Researcher: The target is a transcriptional regulator from an unclassified Oleiphilus, possibly just one domain of it.

Target sequence: MSIEIPVYMMRRPETCRTLGKGRTAFYNDISKGLMTPGVAITSRTVAWPSDEVFAVMKARIAGKSEAELKELVQNLLERRELGEA

Starting nanobody, numbered sequentially along the chain like the target: QVQLQESGGGLVQPGGSLRLSCAASGSISIYASMGWYRQAPGKQREPVAISFPNGDTQYAEPVKGRFTISRDNAQNKVYLQMNSLKPEDTAVYYCWLYDYIFETESWGQGTQVTVSS

Predicted starting complex, target first:
Amino acid sequence: MSIEIPVYMMRRPETCRTLGKGRTAFYNDISKGLMTPGVAITSRTVAWPSDEVFAVMKARIAGKSEAELKELVQNLLERRELGEA
Amino acid sequence: QVQLQESGGGLVQPGGSLRLSCAASGSISIYASMGWYRQAPGKQREPVAISFPNGDTQYAEPVKGRFTISRDNAQNKVYLQMNSLKPEDTAVYYCWLYDYIFETESWGQGTQVTVSS
């Protein structure tokens, strides 16, 4: 029987390492729509859902264009709004 | 392929302790969760404890404070220390691994834990 794959929350340093990005480049990607914004997990802490980080990483490994990455990010954000976590 | 080998199950009295071990072999990326699920007779398999790639852990509510998951990434092993065991913990315990890069899920054959009343 298949189980639902757990999503875990990745803090900024881990997310940056996974994406091969420095801090400034990572936040620039967010501002350009090439990465999803962080989700507040406390009043002072943001993190990224692991499935989103790996989706963007795999798309970059596959050589996706900026337009394709922006579309992926829009789809990921729409998934957040459907409320299924 | 990833193969998982559990050990450490057995019969124990209520209040006792057991330590489960699981060794993983095969092609495993650095982005893999490992953990333990259990299945009691007549029940669905349920999560017990999960160790995520970043070291975060998650426990099922009935085992919080009694069970501790730990992990040796260098040897690809995961452990479950089970303290203060109750008859309700009686189940087959399965080692589990999910690799986020390869998108593969792997299960061990299971090890029986019996807490006799």

Modeller: Every structure and binding outcome here is a computed prediction, with no experiment behind it.

Researcher: Is the F52I mutant a better binder than the running best, our starting nanobody?

Modeller: No, it is predicted to be far poorer. The binder's Phe52, in CDR2, rests against Pro6 and Tyr8 in a loop near the target's N-terminus. With isoleucine, the complex has no reliable placement. An aromatic face suits both proline and tyrosine rings, and a shorter, branched side chain probably cannot replace it.

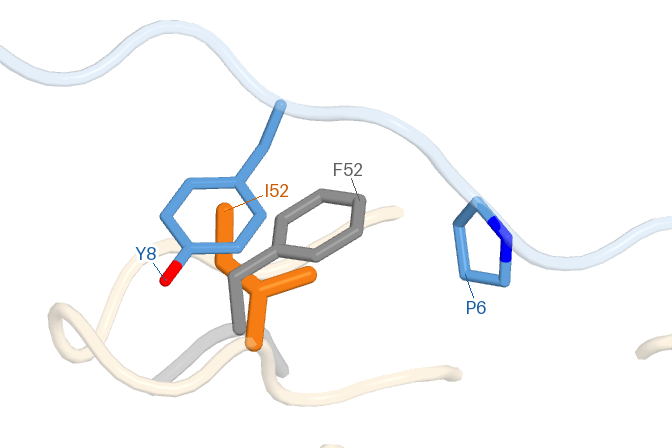
F52I beside target Pro6 and Tyr8, with the old side chain gray, the new one orange and the target's residues blue. These views use one predicted model apiece and draw its polar contacts as dashes; the discussion ignores those that don't recur across predictions.

Researcher: If F52Y were the only difference from the running best, would binding remain the same?

Modeller: No, predicted binding falls sharply, and the docking is again uncertain. Tyrosine keeps the ring that meets target Pro6 and Tyr8, so aromatic character alone is insufficient. The added hydroxyl may lack room or a hydrogen-bond partner.

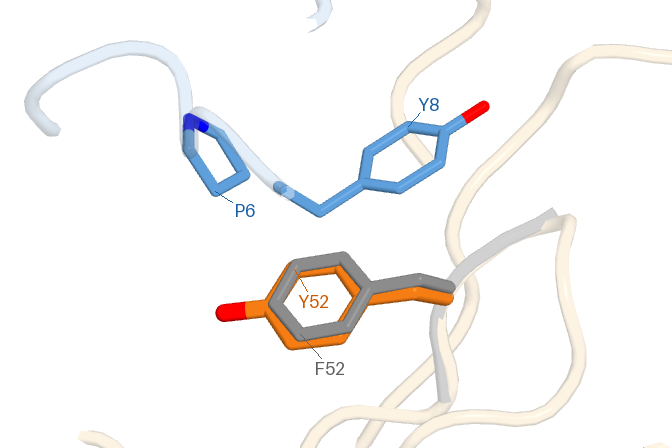
F52Y with target Pro6 and Tyr8.

Researcher: Consider F52L. Does it raise, lower or preserve binding?

Modeller: It lowers predicted binding, though less severely than isoleucine or tyrosine, and yields no dependable pose. Leucine is hydrophobic but has no flat face. Together, these mutants suggest that target Pro6 and Tyr8 favor the particular shape of an unadorned phenyl ring, so Phe52 stays.

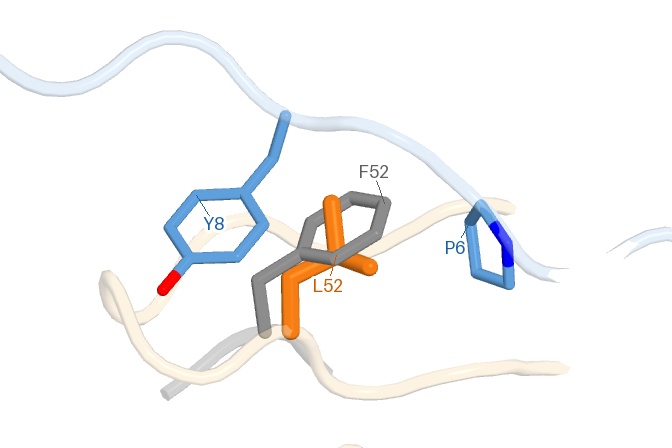
F52L next to target Pro6 and Tyr8.

Researcher: Would it be true to say that E105L impairs recognition of the target?

Modeller: True, recognition is predicted to suffer. The binder's Glu105, in CDR3, only grazes target Ile3 and Ile5. Leucine might seem a natural partner for them, yet the mutant finds no settled position. Such faint contacts don't explain the loss; perhaps this edge of the interface needs a polar residue facing water.

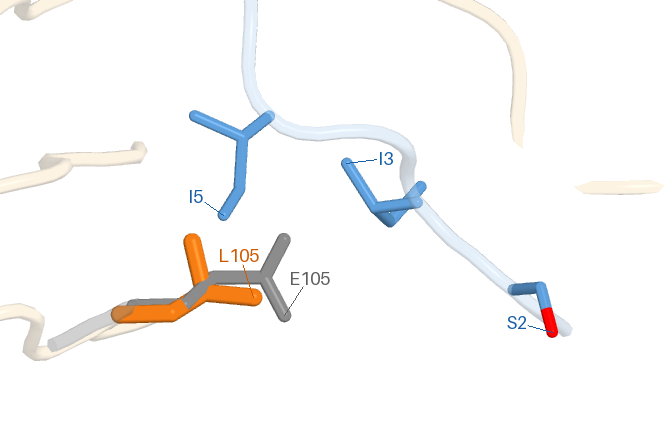
E105L near target Ser2, Ile3 and Ile5.

Researcher: What is the effect of N54I on binding?

Modeller: Strongly negative, by prediction. Asn54 in the binder's CDR2 lies against target Tyr8 and Glu14, and hydrogen-bonds to that glutamate, which sits in a helix. The isoleucine mutant cannot be placed with confidence. Its side chain has no donor to offer the carboxylate, which is a likely cost.

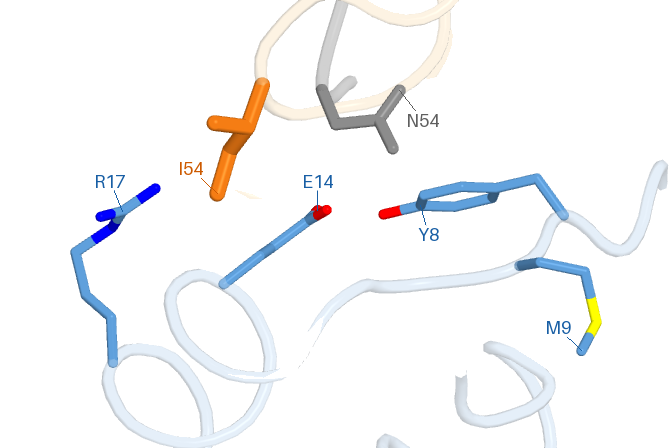
N54I among target Tyr8, Met9, Glu14 and Arg17.

Researcher: Does F102I make a better binder than the running best?

Modeller: No, the two are predicted to be on par. Although it belongs to CDR3, the binder's position 102 has no lasting contact with the target as either phenylalanine or isoleucine. That probably explains why it tolerates the swap that position 52 does not. The substitution is not kept.

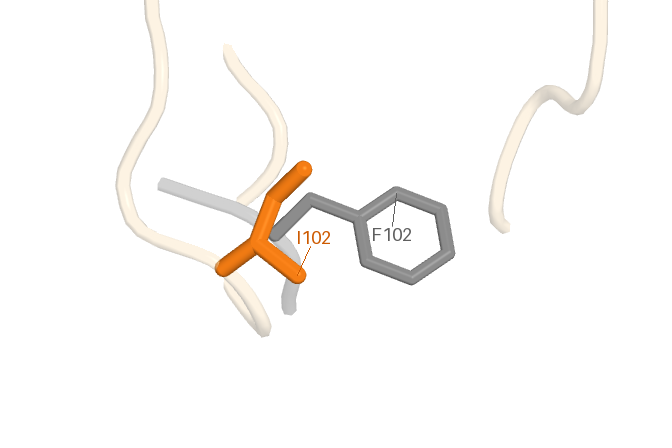
F102I, with no target residue close enough to be drawn.

Researcher: With Y31R as the only change, would binding stay the same?

Modeller: No, it is expected to decrease. The binder's Tyr31, in CDR1, leans on the target's helical residues Thr18 and Phe54 and hydrogen-bonds to Thr18. Arginine leaves the binding mode unresolved. It can donate hydrogen bonds too, but a flexible, charged chain is presumably a poorer neighbor for the phenylalanine ring.

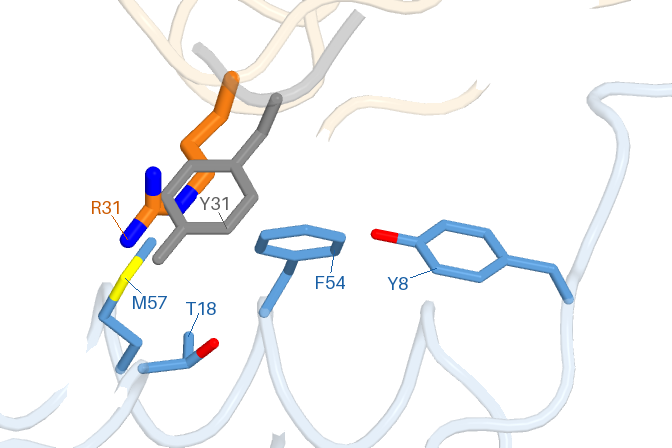
Y31R with target Tyr8, Thr18, Phe54 and Met57.

Researcher: Take F52I and Y100L together. Do they raise, lower or preserve binding?

Modeller: They lower it in the prediction, and no trustworthy pose emerges. Besides the binder's Phe52 ring, this mutant gives up Tyr100 in CDR3. That tyrosine contacts target Tyr8 and Phe54, hydrogen-bonds to the backbone of Pro6, and uses its own backbone to bond to Lys58. F52I is already damaging alone, so the pair says little about leucine at 100.

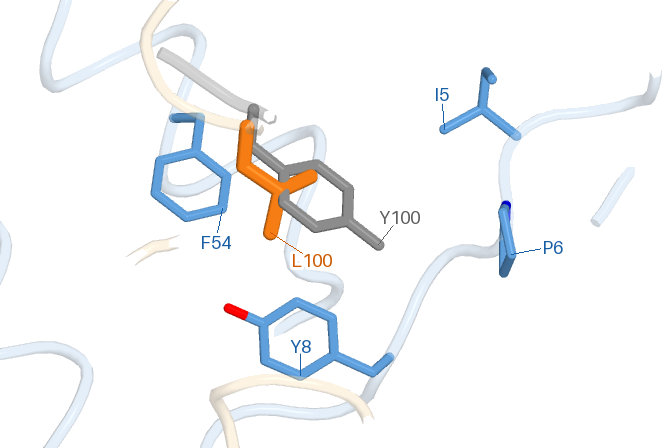
Y100L laid onto the earlier design's pose, with target Ile5, Pro6, Tyr8 and Phe54.

Researcher: Suppose I say that N54F would impair recognition. Is that true?

Modeller: Yes, modelled recognition is impaired, though less than with isoleucine. A ring could in principle stack on target Tyr8, but no firm arrangement supports that. Both hydrophobic replacements remove the amide with which the binder's Asn54 bonds to target Glu14, suggesting that this spot needs a polar partner.

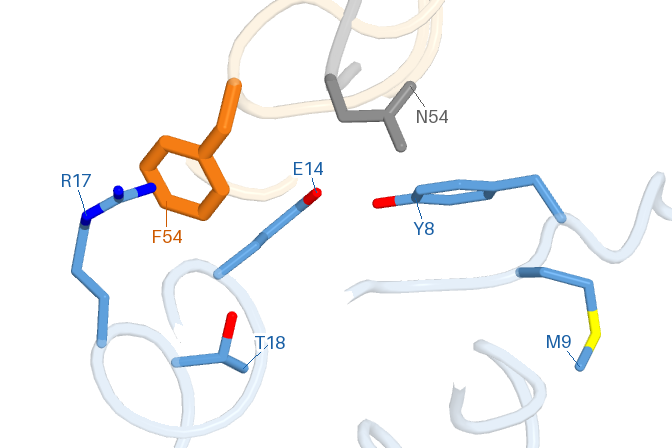
N54F surrounded by target Tyr8, Met9, Glu14, Arg17 and Thr18.

Researcher: In brief, what does Y98M do to binding?

Modeller: The predicted effect is strongly negative. Tyr98 in the binder's CDR3 sits against target Ile5, and with methionine the docking becomes unreliable. Methionine is hydrophobic enough to accompany isoleucine, so the ring's breadth and rigidity may be what matters, either for covering Ile5 or for supporting CDR3. The starting nanobody remains the running best.

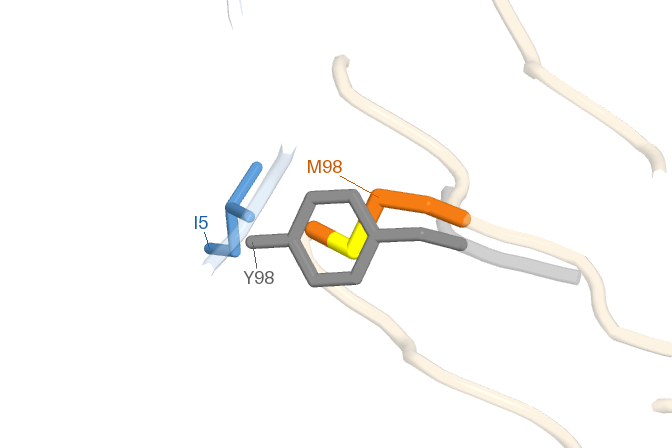
Y98M beside target Ile5.

Researcher: Is the E103D version a better binder than the running best?

Modeller: Yes, it is predicted to be better. The binder's Glu103, in CDR3, forms a salt bridge with Lys58 on a target helix, and aspartate keeps it. The contacts alone therefore don't explain the gain. Being one methylene shorter, aspartate may hold the charge in place with less flexibility to lose on binding. E103D joins the running best.

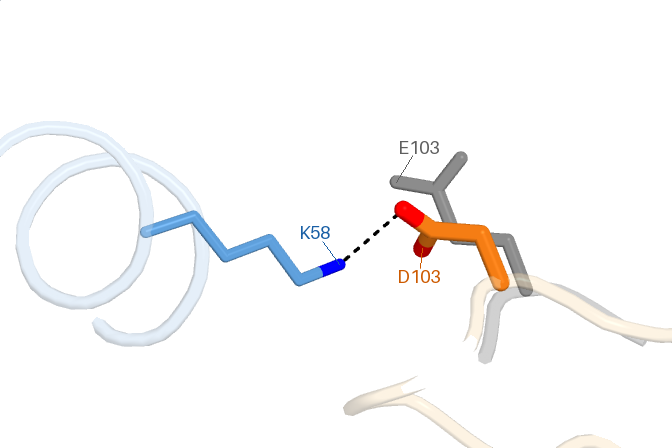
E103D with target Lys58.

Researcher: If I101L were the only difference from that new running best, would binding be unchanged?

Modeller: No, predicted binding increases. The binder's Ile101, in CDR3, presses on target Met57, whereas leucine brushes more lightly along Met57, Lys58 and Ile61 of that helix. Meanwhile the binder's Asp103 now nestles against Lys58 as well as pairing with its charge. Moving the branch away from the backbone may let CDR3 settle better along the helix. I101L is carried forward with E103D.

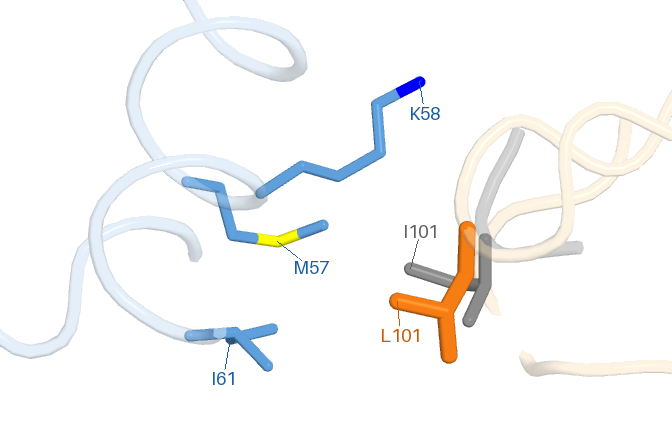
I101L alongside target Met57, Lys58 and Ile61.

Researcher: Consider E105Q. Is binding raised, lowered or preserved?

Modeller: Preserved, according to the prediction. Glutamate and glutamine at the binder's position 105 both skim target Met1, Ile3 and Ile5. The charge seems dispensable, while the earlier leucine result hints that polarity is useful. The running best keeps Glu105 at this step.

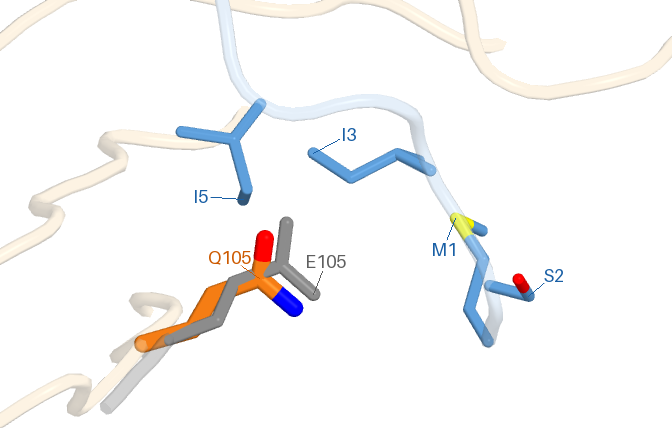
E105Q near target Met1, Ser2, Ile3 and Ile5.

Researcher: True or false: P53Q would impair recognition of the target?

Modeller: True, predicted recognition is far worse. Pro53 in the binder's CDR2 lies on target Tyr8. Glutamine still touches Tyr8, reaches target Phe54, and hydrogen-bonds to Tyr8 and Glu14, so the contacts look richer and don't account for the drop. Proline restricts the backbone and may hold the binder's neighboring Phe52 and Asn54 in position. Extra hydrogen bonds need not repay that loss, especially as they replace bonds to water.

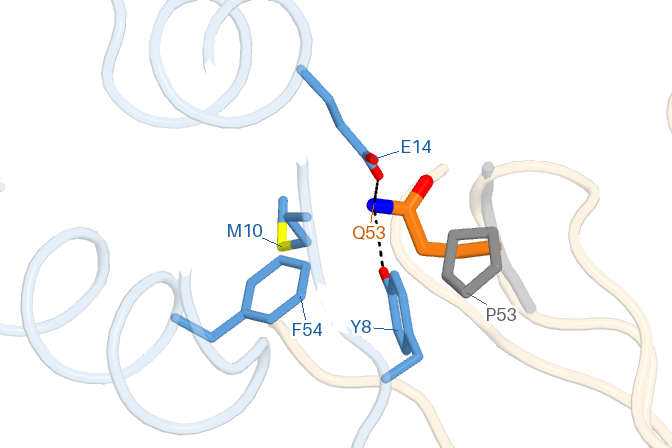
P53Q among target Tyr8, Met10, Glu14 and Phe54.

Researcher: What is the combined effect of Y100H and E105Q on binding?

Modeller: Positive, in the prediction. In the running best, the binder's Tyr100 contacts target Ile5, Tyr8 and Phe54, with hydrogen bonds to the Pro6 backbone and Lys58. Histidine retains only the packing against Phe54. The binder's Gln105 remains marginal beside target Ile3 and Ile5, and its Tyr31 loses a contact with target Met57.

E105Q alone makes no clear difference on this same background, which points to Y100H, although histidine is never tried without it. The thinner contacts don't explain the improvement; a smaller ring may simply fit more easily between the target's loop and helix. Both substitutions enter the running best.

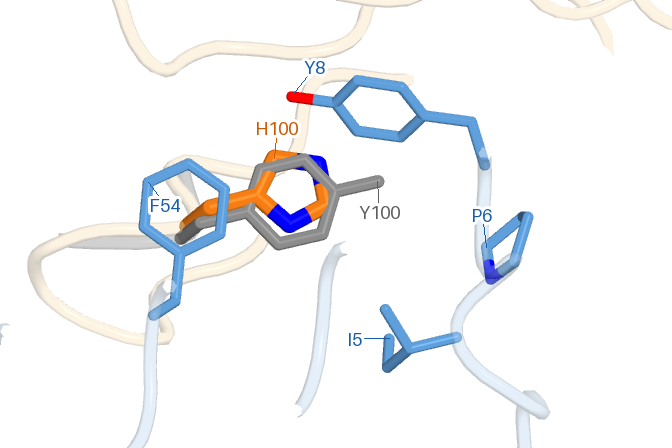
Y100H with target Ile5, Pro6, Tyr8 and Phe54.

Researcher: Does the D56L mutant bind better than this running best?

Modeller: No, they come out about level in predicted binding. Whether aspartate or leucine, the binder's position 56 in CDR2 makes only glancing contact with target Met9. The binder's Asn54 gains a hydrogen bond to the Met9 backbone, without an evident benefit. The position seems too peripheral for added hydrophobicity to help, and Asp56 stays.

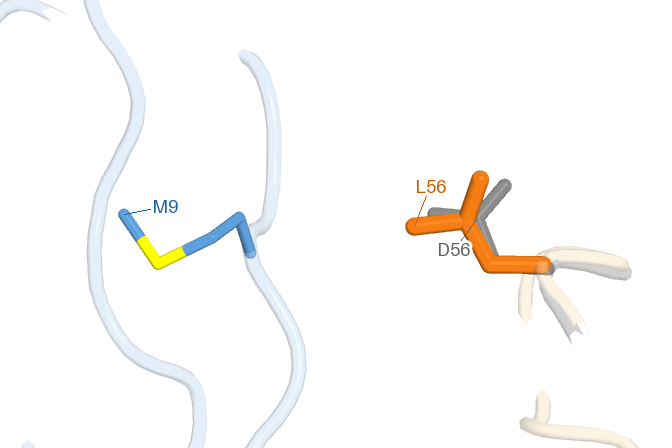
D56L beside target Met9.

Researcher: If Q58M were the sole difference, would binding remain the same?

Modeller: Yes, it is expected to stay about the same. The binder's Gln58, in CDR2, just reaches target Pro6 and Val7, and methionine makes no persistent contact. The original touch probably contributes little. The running best is unchanged.

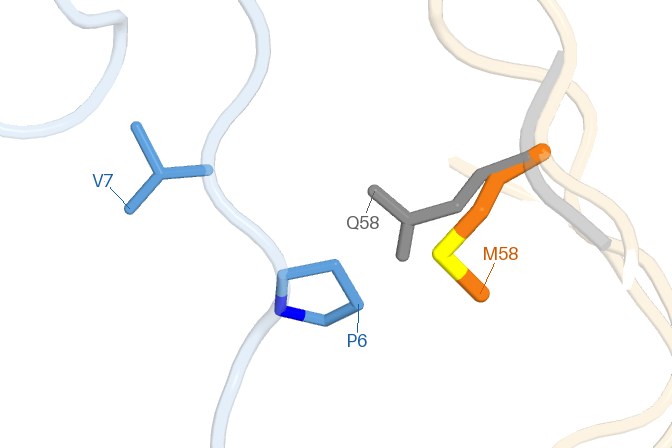
Q58M near target Pro6 and Val7.

Researcher: Consider N54W with D103F. Do they raise, lower or preserve binding?

Modeller: They lower predicted binding greatly, leaving no credible pose. Tryptophan replaces the binder's small amide beside target Tyr8 and Glu14, while phenylalanine removes the carboxylate that pairs with target Lys58. Each puts a bulky ring where a charged target residue had a polar partner. The other substitutions at 54 make tryptophan suspect, but the loss cannot be divided between the two.

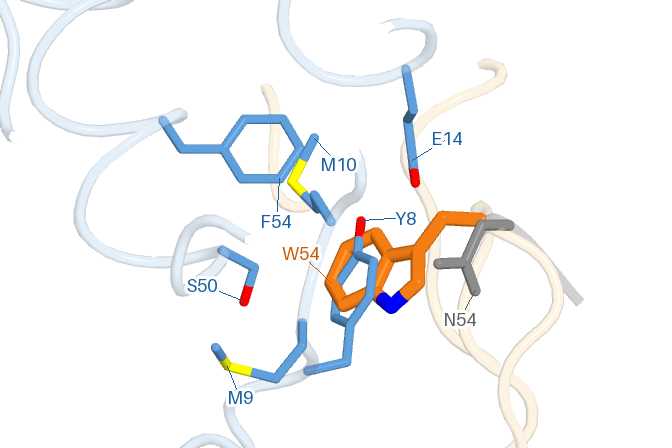
N54W laid onto the earlier design's pose, with target residues including Tyr8, Met9, Glu14 and Phe54.

Researcher: Which design is best overall?

Modeller: The one carrying Y100H, I101L, E103D and E105Q, all in CDR3. It is predicted to bind far better than the starting nanobody, with moderate confidence in the modelled interface.

Final sequence: QVQLQESGGGLVQPGGSLRLSCAASGSISIYASMGWYRQAPGKQREPVAISFPNGDTQYAEPVKGRFTISRDNAQNKVYLQMNSLKPEDTAVYYCWLYDHLFDTQSWGQGTQVTVSS

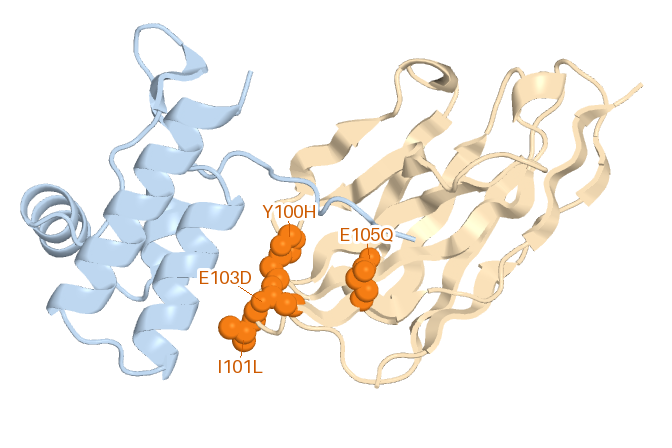
The whole final complex, with the target pale blue, the binder pale orange and the side chains that differ from the start as orange spheres.

Researcher: What does this target want from a binder?

Modeller: The predictions favor hydrophobic, largely aromatic cover for its N-terminal loop. The binder's Phe52 meets target Pro6 and Tyr8, Pro53 meets Tyr8, and Tyr98 meets Ile5, and every replacement tried at these positions fares worse. The binder's Tyr37 and Trp107 also cover target Ile3, and its Ile50 and Trp96 cover Pro6, though these are never varied.

On the helices, the predictions favor rings against target Phe54, supplied by the binder's Tyr31 and compact His100, and leucine at 101 against target Met57. The charged target residues prefer short polar partners: binder Asn54 for Glu14, and binder Asp103 for Lys58.

They argue against hydrophobic replacements at binder positions 54 and 105, arginine at 31, giving up the proline at 53, and even an added hydroxyl at 52. Positions 56, 58 and 102 tolerate the substitutions tried but gain nothing. Overall, the predictions favor keeping the loop contacts intact and making small adjustments to the fit of CDR3.